# Designing a minibinder against an exosome subunit

A glycine at the end of a helix is the most distinctive residue of this site on an exosome subunit. With no side chain, it leaves its backbone open to a close approach. Our binder is a helical protein of 63 residues. All the structures here, and the outcomes judged from their interfaces, are computed rather than measured.

The target: MTFALQRQSMGILHVHAAATAHELQDIDLVTQALEWLTETEWNVDMTTSYHGPRVAMLSTQIKKNKQIESFVEKLKPHHDTILSELDARLDEDNVIHLRLNLESVIGQKVELISSTDSYPVIKIRIKLAVYPGQEVKSIAAEIFG

The starting binder: QSLLKRLVKEFREDEEFRKSLAQAVRRNPKFREKFRRFIEENRGKFSPEEREELEKMEREVFS

Predicted complex (target, then binder):
């Protein structure tokens, strides 16, 4: 790709990612895997519930263009799947929803999970930049085509 | 079931995951050391019968 076709015209405003981890898991290992995935620092928020095991709520935002581009590249094995399932994944707020297998990411494998799977997941929300006169599906096709 | 047991199962059953994990361990000294420590902290959760598969994974990823 030539430099004149700049990556900041990719059509993504930001990516939000979230996961949960139980306190009995190795949160440091999980956090390191998540930082590999998004190339961002993750916020860790522990629950304070009176009964039951504590849960870590993990989240980040990807806002820098190079980080967004790197993340989209890590999704490359699944670009065709994302497009073929776009009607089910794209909401009315121009957000594409994905679920990734958290355990696969520990081994630096990006695996897309169907919505019916029970695996521990990383929930991904990709906010598309859709300006007047643009069609959202055309933007998605440019990103994942 | 513990995270490590699930990772060992995935390592046995998914060739792509096996190659990816081994490469991640090879390429990243910080991850390599953290993964080694994670295994040692969790080895005691494995029965003698289960340990053979864990040791196969260790030999491949830490070679």

That glycine is the target's Gly107. At the start, the binder's second helix lies across it and the adjoining Gln108 and Lys109. The first helix meets the target's Glu103 and Ile106, while the third covers its Asp26, Leu29 and Gln32. Each step makes substitutions in the binder, working from the best design so far.

1. Which binds more strongly, the starting design or a variant with Arg6 to Met, Ser20 to Gln and Lys34 to Leu? The starting design is predicted to, by far. Its Arg6 forms a salt bridge with the target's Glu103, and Ser20 hydrogen-bonds to the target backbone at Gly107 and Gln108. Methionine lacks the charge and glutamine may be too long, but the variant cannot be placed reliably, so these are inferences.

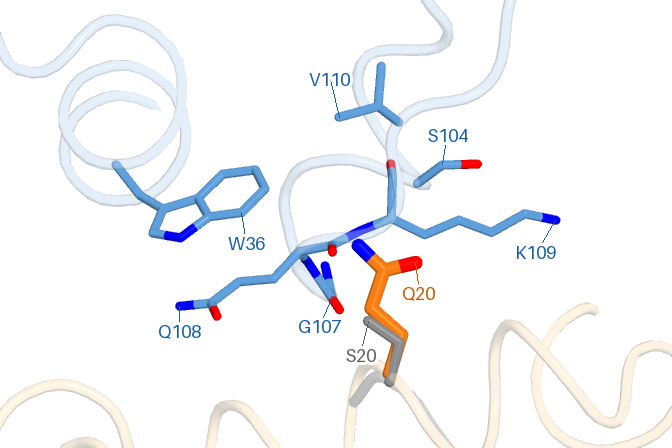
Ser20 to Gln near the target's Gly107, Gln108 and Lys109, with the old side chain gray, the new one orange and target residues blue. Throughout, dashed lines are the polar contacts of just the one model drawn; the text counts only contacts that most of the models share.

2. Do Leu21 to Asp and Phe35 to Tyr weaken the interaction? Yes, predicted binding falls sharply. Leu21 rests on the target's Gly107, their backbones hydrogen-bonded, and Phe35 sits against the target's Leu29. Burying a charge or a hydroxyl in these spots is probably costly.

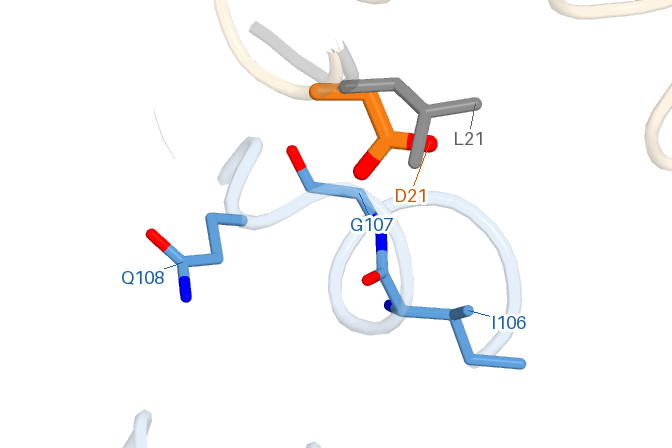
Leu21 to Asp beside the target's Ile106, Gly107 and Gln108.

3. Do Leu3 to Phe, Glu16 to Lys and Phe31 to Leu help or hurt? They hurt badly in the prediction. Glu16 lies against the target's Lys109, so a lysine there could be repelled. The other substitutions reshape side chains that meet the target's Ile106 and Leu29, and may share the blame.

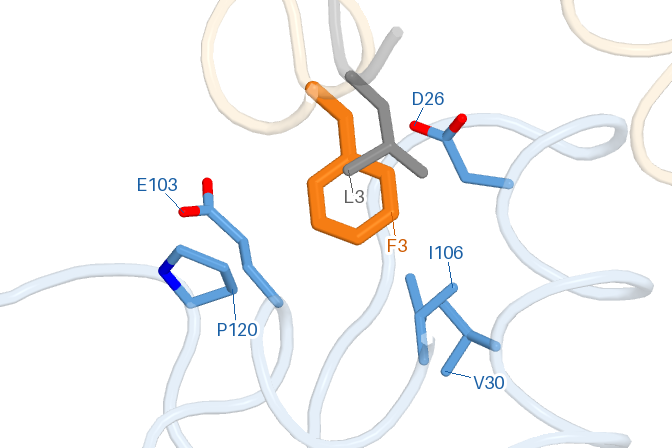
Leu3 to Phe among the target's Asp26, Glu103 and Ile106.

4. How do Glu16 to Gln and Ala24 to Tyr affect the favourability of binding? It is computed to drop steeply. Little Ala24 fits against the target's Gln108, where a tyrosine ring may lack room, and glutamine removes a negative charge beside the target's Lys109.

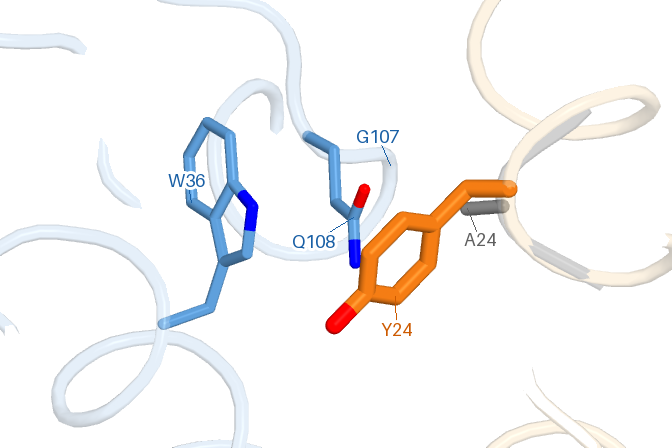
Ala24 to Tyr with the target's Trp36, Gly107 and Gln108.

5. How does a variant with Arg6 to Glu, Ser20 to Ala and Phe38 to Leu rank against the starting design? Its predicted binding is far weaker. Glutamate puts like charges together at the target's Glu103, alanine cannot make serine's side-chain hydrogen bonds, and leucine offers less surface to the target's Asp26 and Leu29. Any of these could matter.

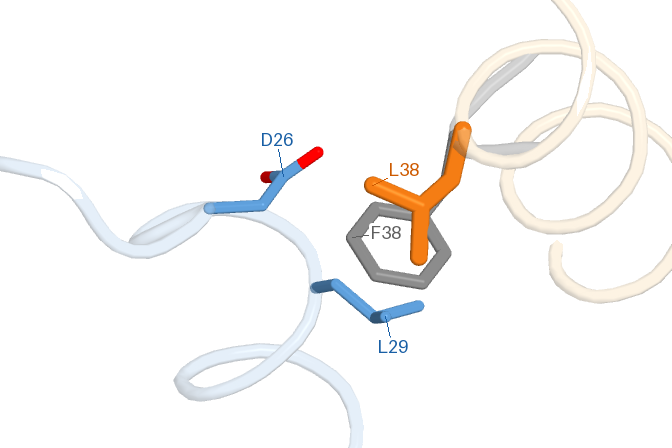
Phe38 to Leu next to the target's Asp26 and Leu29.

6. Is the interaction weakened by Ile39 to Val, Glu53 to Pro and Ser63 to Gly? No, it is predicted to tighten, and all three carry forward. These positions lie in the third helix, the fourth helix and the tail. None touches the target steadily before or after, so contacts do not explain the gain.

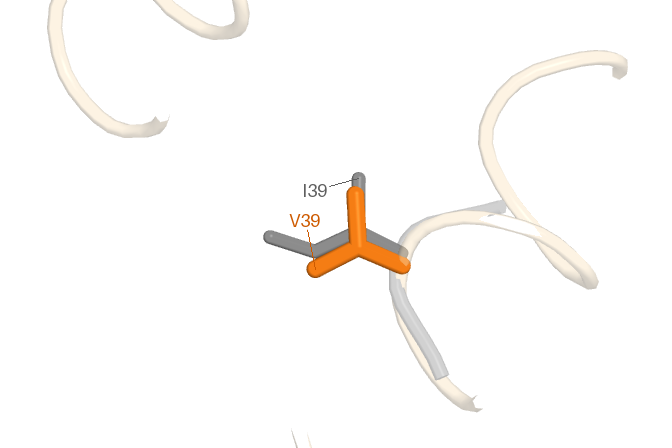
Ile39 to Val, with no target residue near enough to draw.

7. Does it help or hurt to change Phe31 to Ser, Lys34 to His and Phe38 to Arg? It hurts modelled binding severely. Both phenylalanines lean on the target's Leu29 from the third helix, and Lys34 touches the target's Gln32. Polar replacements probably strip that leucine of its hydrophobic cover.

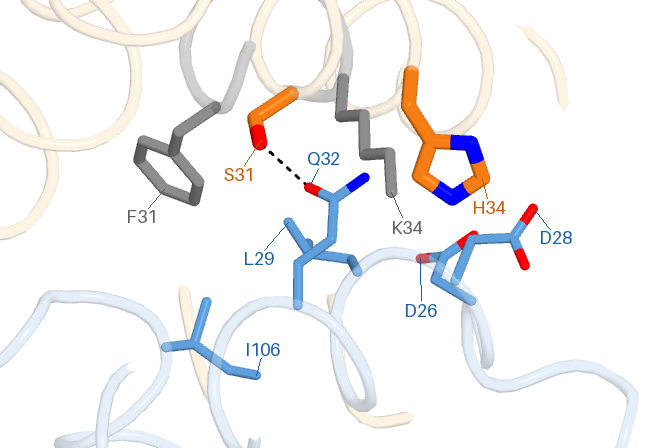
Phe31 to Ser and Lys34 to His around the target's Asp28, Leu29 and Gln32.

8. What do Asp14 to Gln and Ser20 to Asp do to the favourability of binding? The computed value goes far down. Asp14, in a loop, forms a salt bridge with the target's Lys109 that neutral glutamine cannot keep. Aspartate at position 20 also lacks serine's ability to donate a hydrogen bond, which may suit the target backbone poorly.

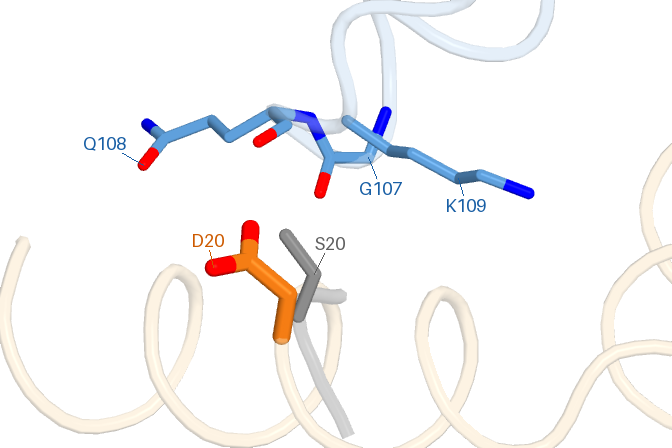
Ser20 to Asp alongside the target's Gly107, Gln108 and Lys109.

9. Which holds the target more tightly, a variant with Phe31 to Asn or the best design so far? The best design so far, by a wide predicted margin. This lone substitution isolates Phe31, whose ring lies against the target's Leu29 and Gln32. A small polar amide apparently cannot replace that broad nonpolar surface.

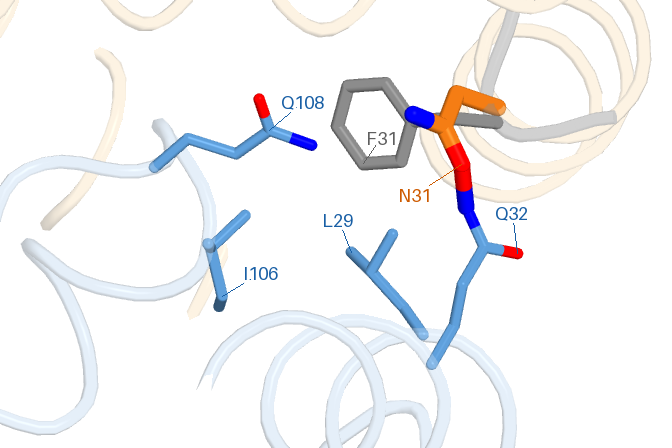
Phe31 to Asn amid the target's Leu29, Gln32 and Ile106.

10. Do Asn28 to Tyr and Arg37 to His loosen the complex? Yes, greatly, according to the prediction. Asn28, in a loop, only grazes the target's Gln32, and Arg37 has no consistent partner on the target. The contacts leave so large a loss unexplained.

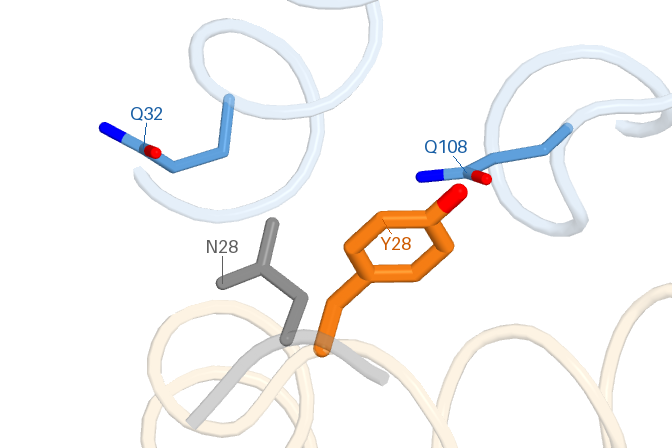
Asn28 to Tyr near the target's Gln32 and Gln108.

11. Are Leu3 to Arg, Glu16 to Tyr and Phe31 to Leu a help or a hindrance? A major hindrance to predicted binding. Leu3 now touches the target's Asp26, Glu103 and Ile106, and arginine might suit the acids but hardly the isoleucine. The variant also gives up the Phe31 ring and an acid beside the target's Lys109, so the causes cannot be separated.

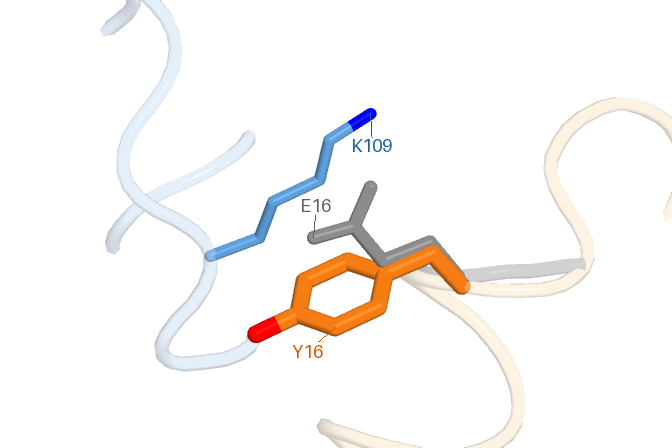
Glu16 to Tyr beside the target's Lys109.

12. How favourable is binding after Leu3 to His, Glu16 to Trp and Ser20 to Leu? Much less so, as modelled. Leucine has no hydroxyl to offer the backbone at the target's Gly107 and Gln108. Histidine brings polarity near the target's Ile106 and tryptophan adds uncharged bulk by its Lys109, either of which may add to the loss.

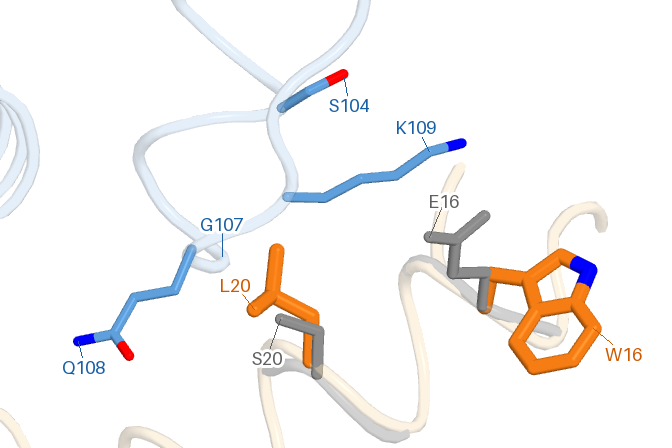
Glu16 to Trp and Ser20 to Leu with the target's Ser104, Gly107, Gln108 and Lys109.

13. Where does a variant with Leu3 to Phe, Leu7 to Gln and Phe31 to Leu rank against the best design so far? Far below it in predicted strength. Leu7 only brushes the target's Glu103 and Ile106, though it may support the binder's fold. Phe31 to Leu has accompanied earlier losses, but always with a substitution at Leu3, so neither position can be singled out.

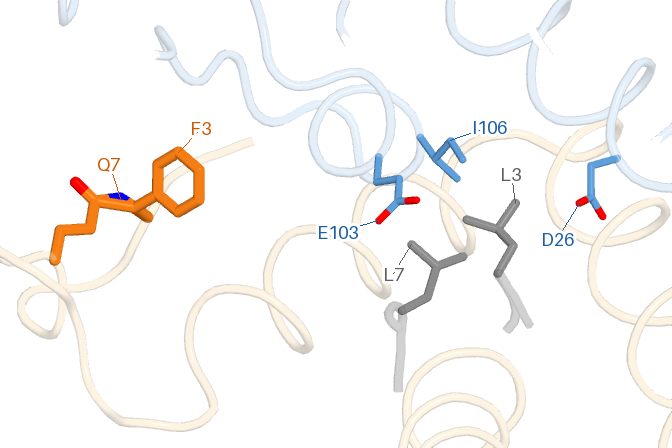
Leu3 to Phe and Leu7 to Gln by the target's Asp26, Glu103 and Ile106.

14. Do Lys34 to Thr and Phe35 to Leu weaken the interaction? No, the modelled interaction tightens, and both are kept. Lys34 touched only the target's Gln32, whereas Thr34 hydrogen-bonds to it and also meets the target's Asp28 and Leu29. Leu35 stays against that same leucine. Elsewhere, the binder's Lys30 reaches Gln32, and Phe31 gains a backbone hydrogen bond to Gln32 and contact with the target's Ile106, while Ser20 loses its bond to the target's Gln108. The third helix may be seated more snugly.

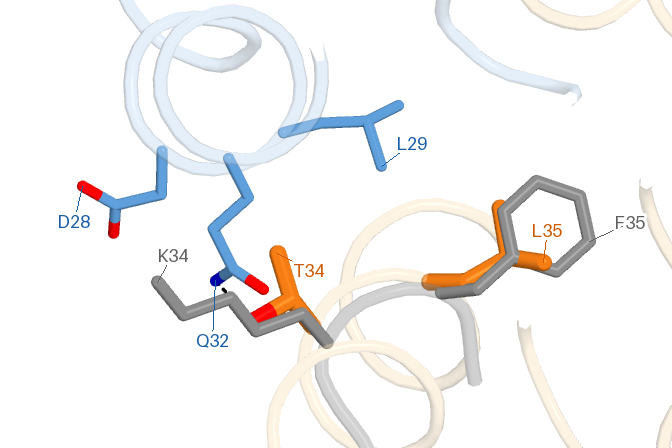
Lys34 to Thr and Phe35 to Leu facing the target's Asp28, Leu29 and Gln32.

15. Do Phe31 to Ile and Leu35 to Trp help or hurt? They are predicted to hurt a great deal, and no trustworthy bound structure emerges. Phe31 now spans the target's Leu29 and Ile106, a reach isoleucine may lack, while tryptophan could crowd the space beside Leu29.

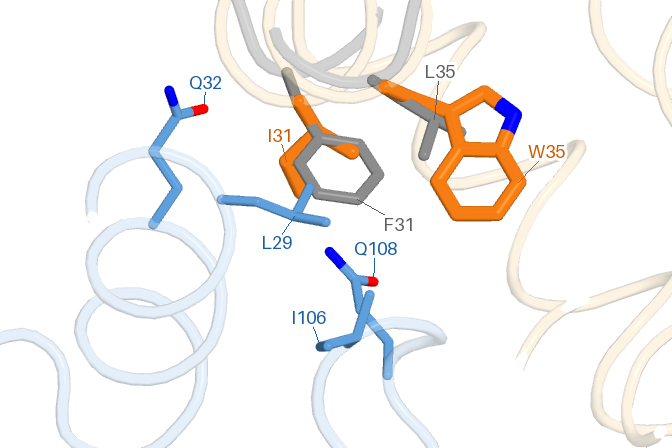
Phe31 to Ile and Leu35 to Trp near the target's Leu29, Gln32 and Ile106.

16. How does Leu35 to Phe affect the favourability of binding? It goes up in the prediction, and the substitution is kept. The restored phenylalanine only skims the target's Leu29, which leucine contacted more firmly, so the contacts do not account for the gain. The result does suggest that Thr34 drove the improvement in step 14.

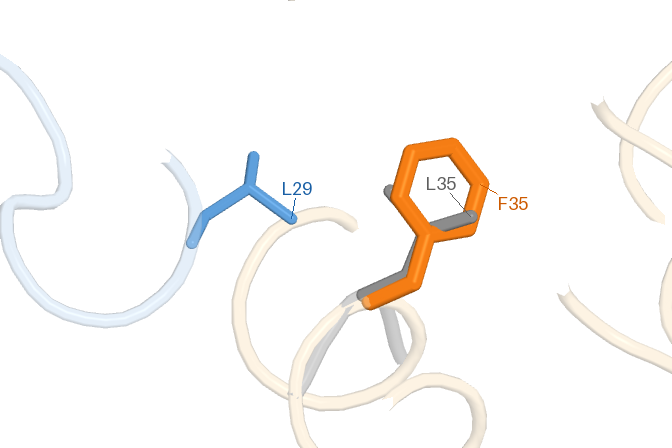
Leu35 to Phe next to the target's Leu29.

17. Which binds more strongly, the best design so far or a variant with Arg6 to His, Ala24 to Asn and Thr34 to Leu? The best design so far is expected to, by a long way. His6 trades the salt bridge with the target's Glu103 for a hydrogen bond. Leu34 loses the hydrogen bond to the target's Gln32 and the contact with its Leu29. Backbone hydrogen bonds from Leu21 to the target's Gly107 and from Phe31 to its Gln32 also vanish. Gains such as a hydrogen bond from Asn24 to the target's Gln108 apparently cannot compensate.

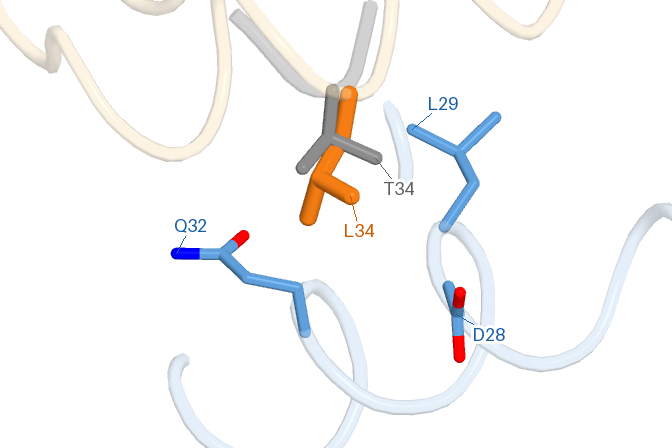
Thr34 to Leu with the target's Asp28, Leu29 and Gln32.

The best design overall comes from step 16 and is predicted to bind far better than the start, with a confidently modelled interface. It carries Lys34 to Thr, Ile39 to Val, Glu53 to Pro and Ser63 to Gly.

Its sequence: QSLLKRLVKEFREDEEFRKSLAQAVRRNPKFRETFRRFVEENRGKFSPEEREPLEKMEREVFG

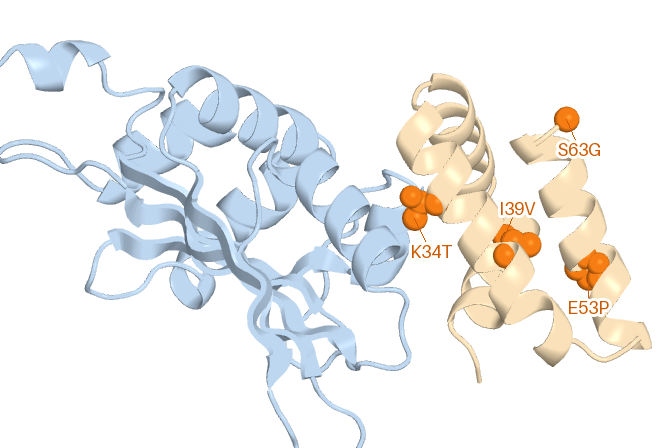
The final complex, with the target pale blue, the binder pale orange and side chains that differ from the start as orange spheres.

So what does this target want from a binder? The predictions favour hydrophobic cover for its Leu29 and Ile106, supplied by the binder's Phe31, Phe38 and Leu3, with the clearest evidence for Phe31. They prefer phenylalanine to leucine at position 35, and at position 34 a compact threonine that can hydrogen-bond to the target's Gln32.

Around the target's Gly107 and Gln108, the favoured design keeps small Ser20 and Ala24 beside hydrophobic Phe17 and Leu21. At the edges, its Arg6, Asp14 and Arg37 pair with the target's Glu103, Lys109 and Asp28, respectively. Support for these positions is less direct, since none was changed alone. The predictions argue against a small polar residue at position 31 and, more tentatively, against bulk or charge over the glycine and substitutions that break those salt bridges.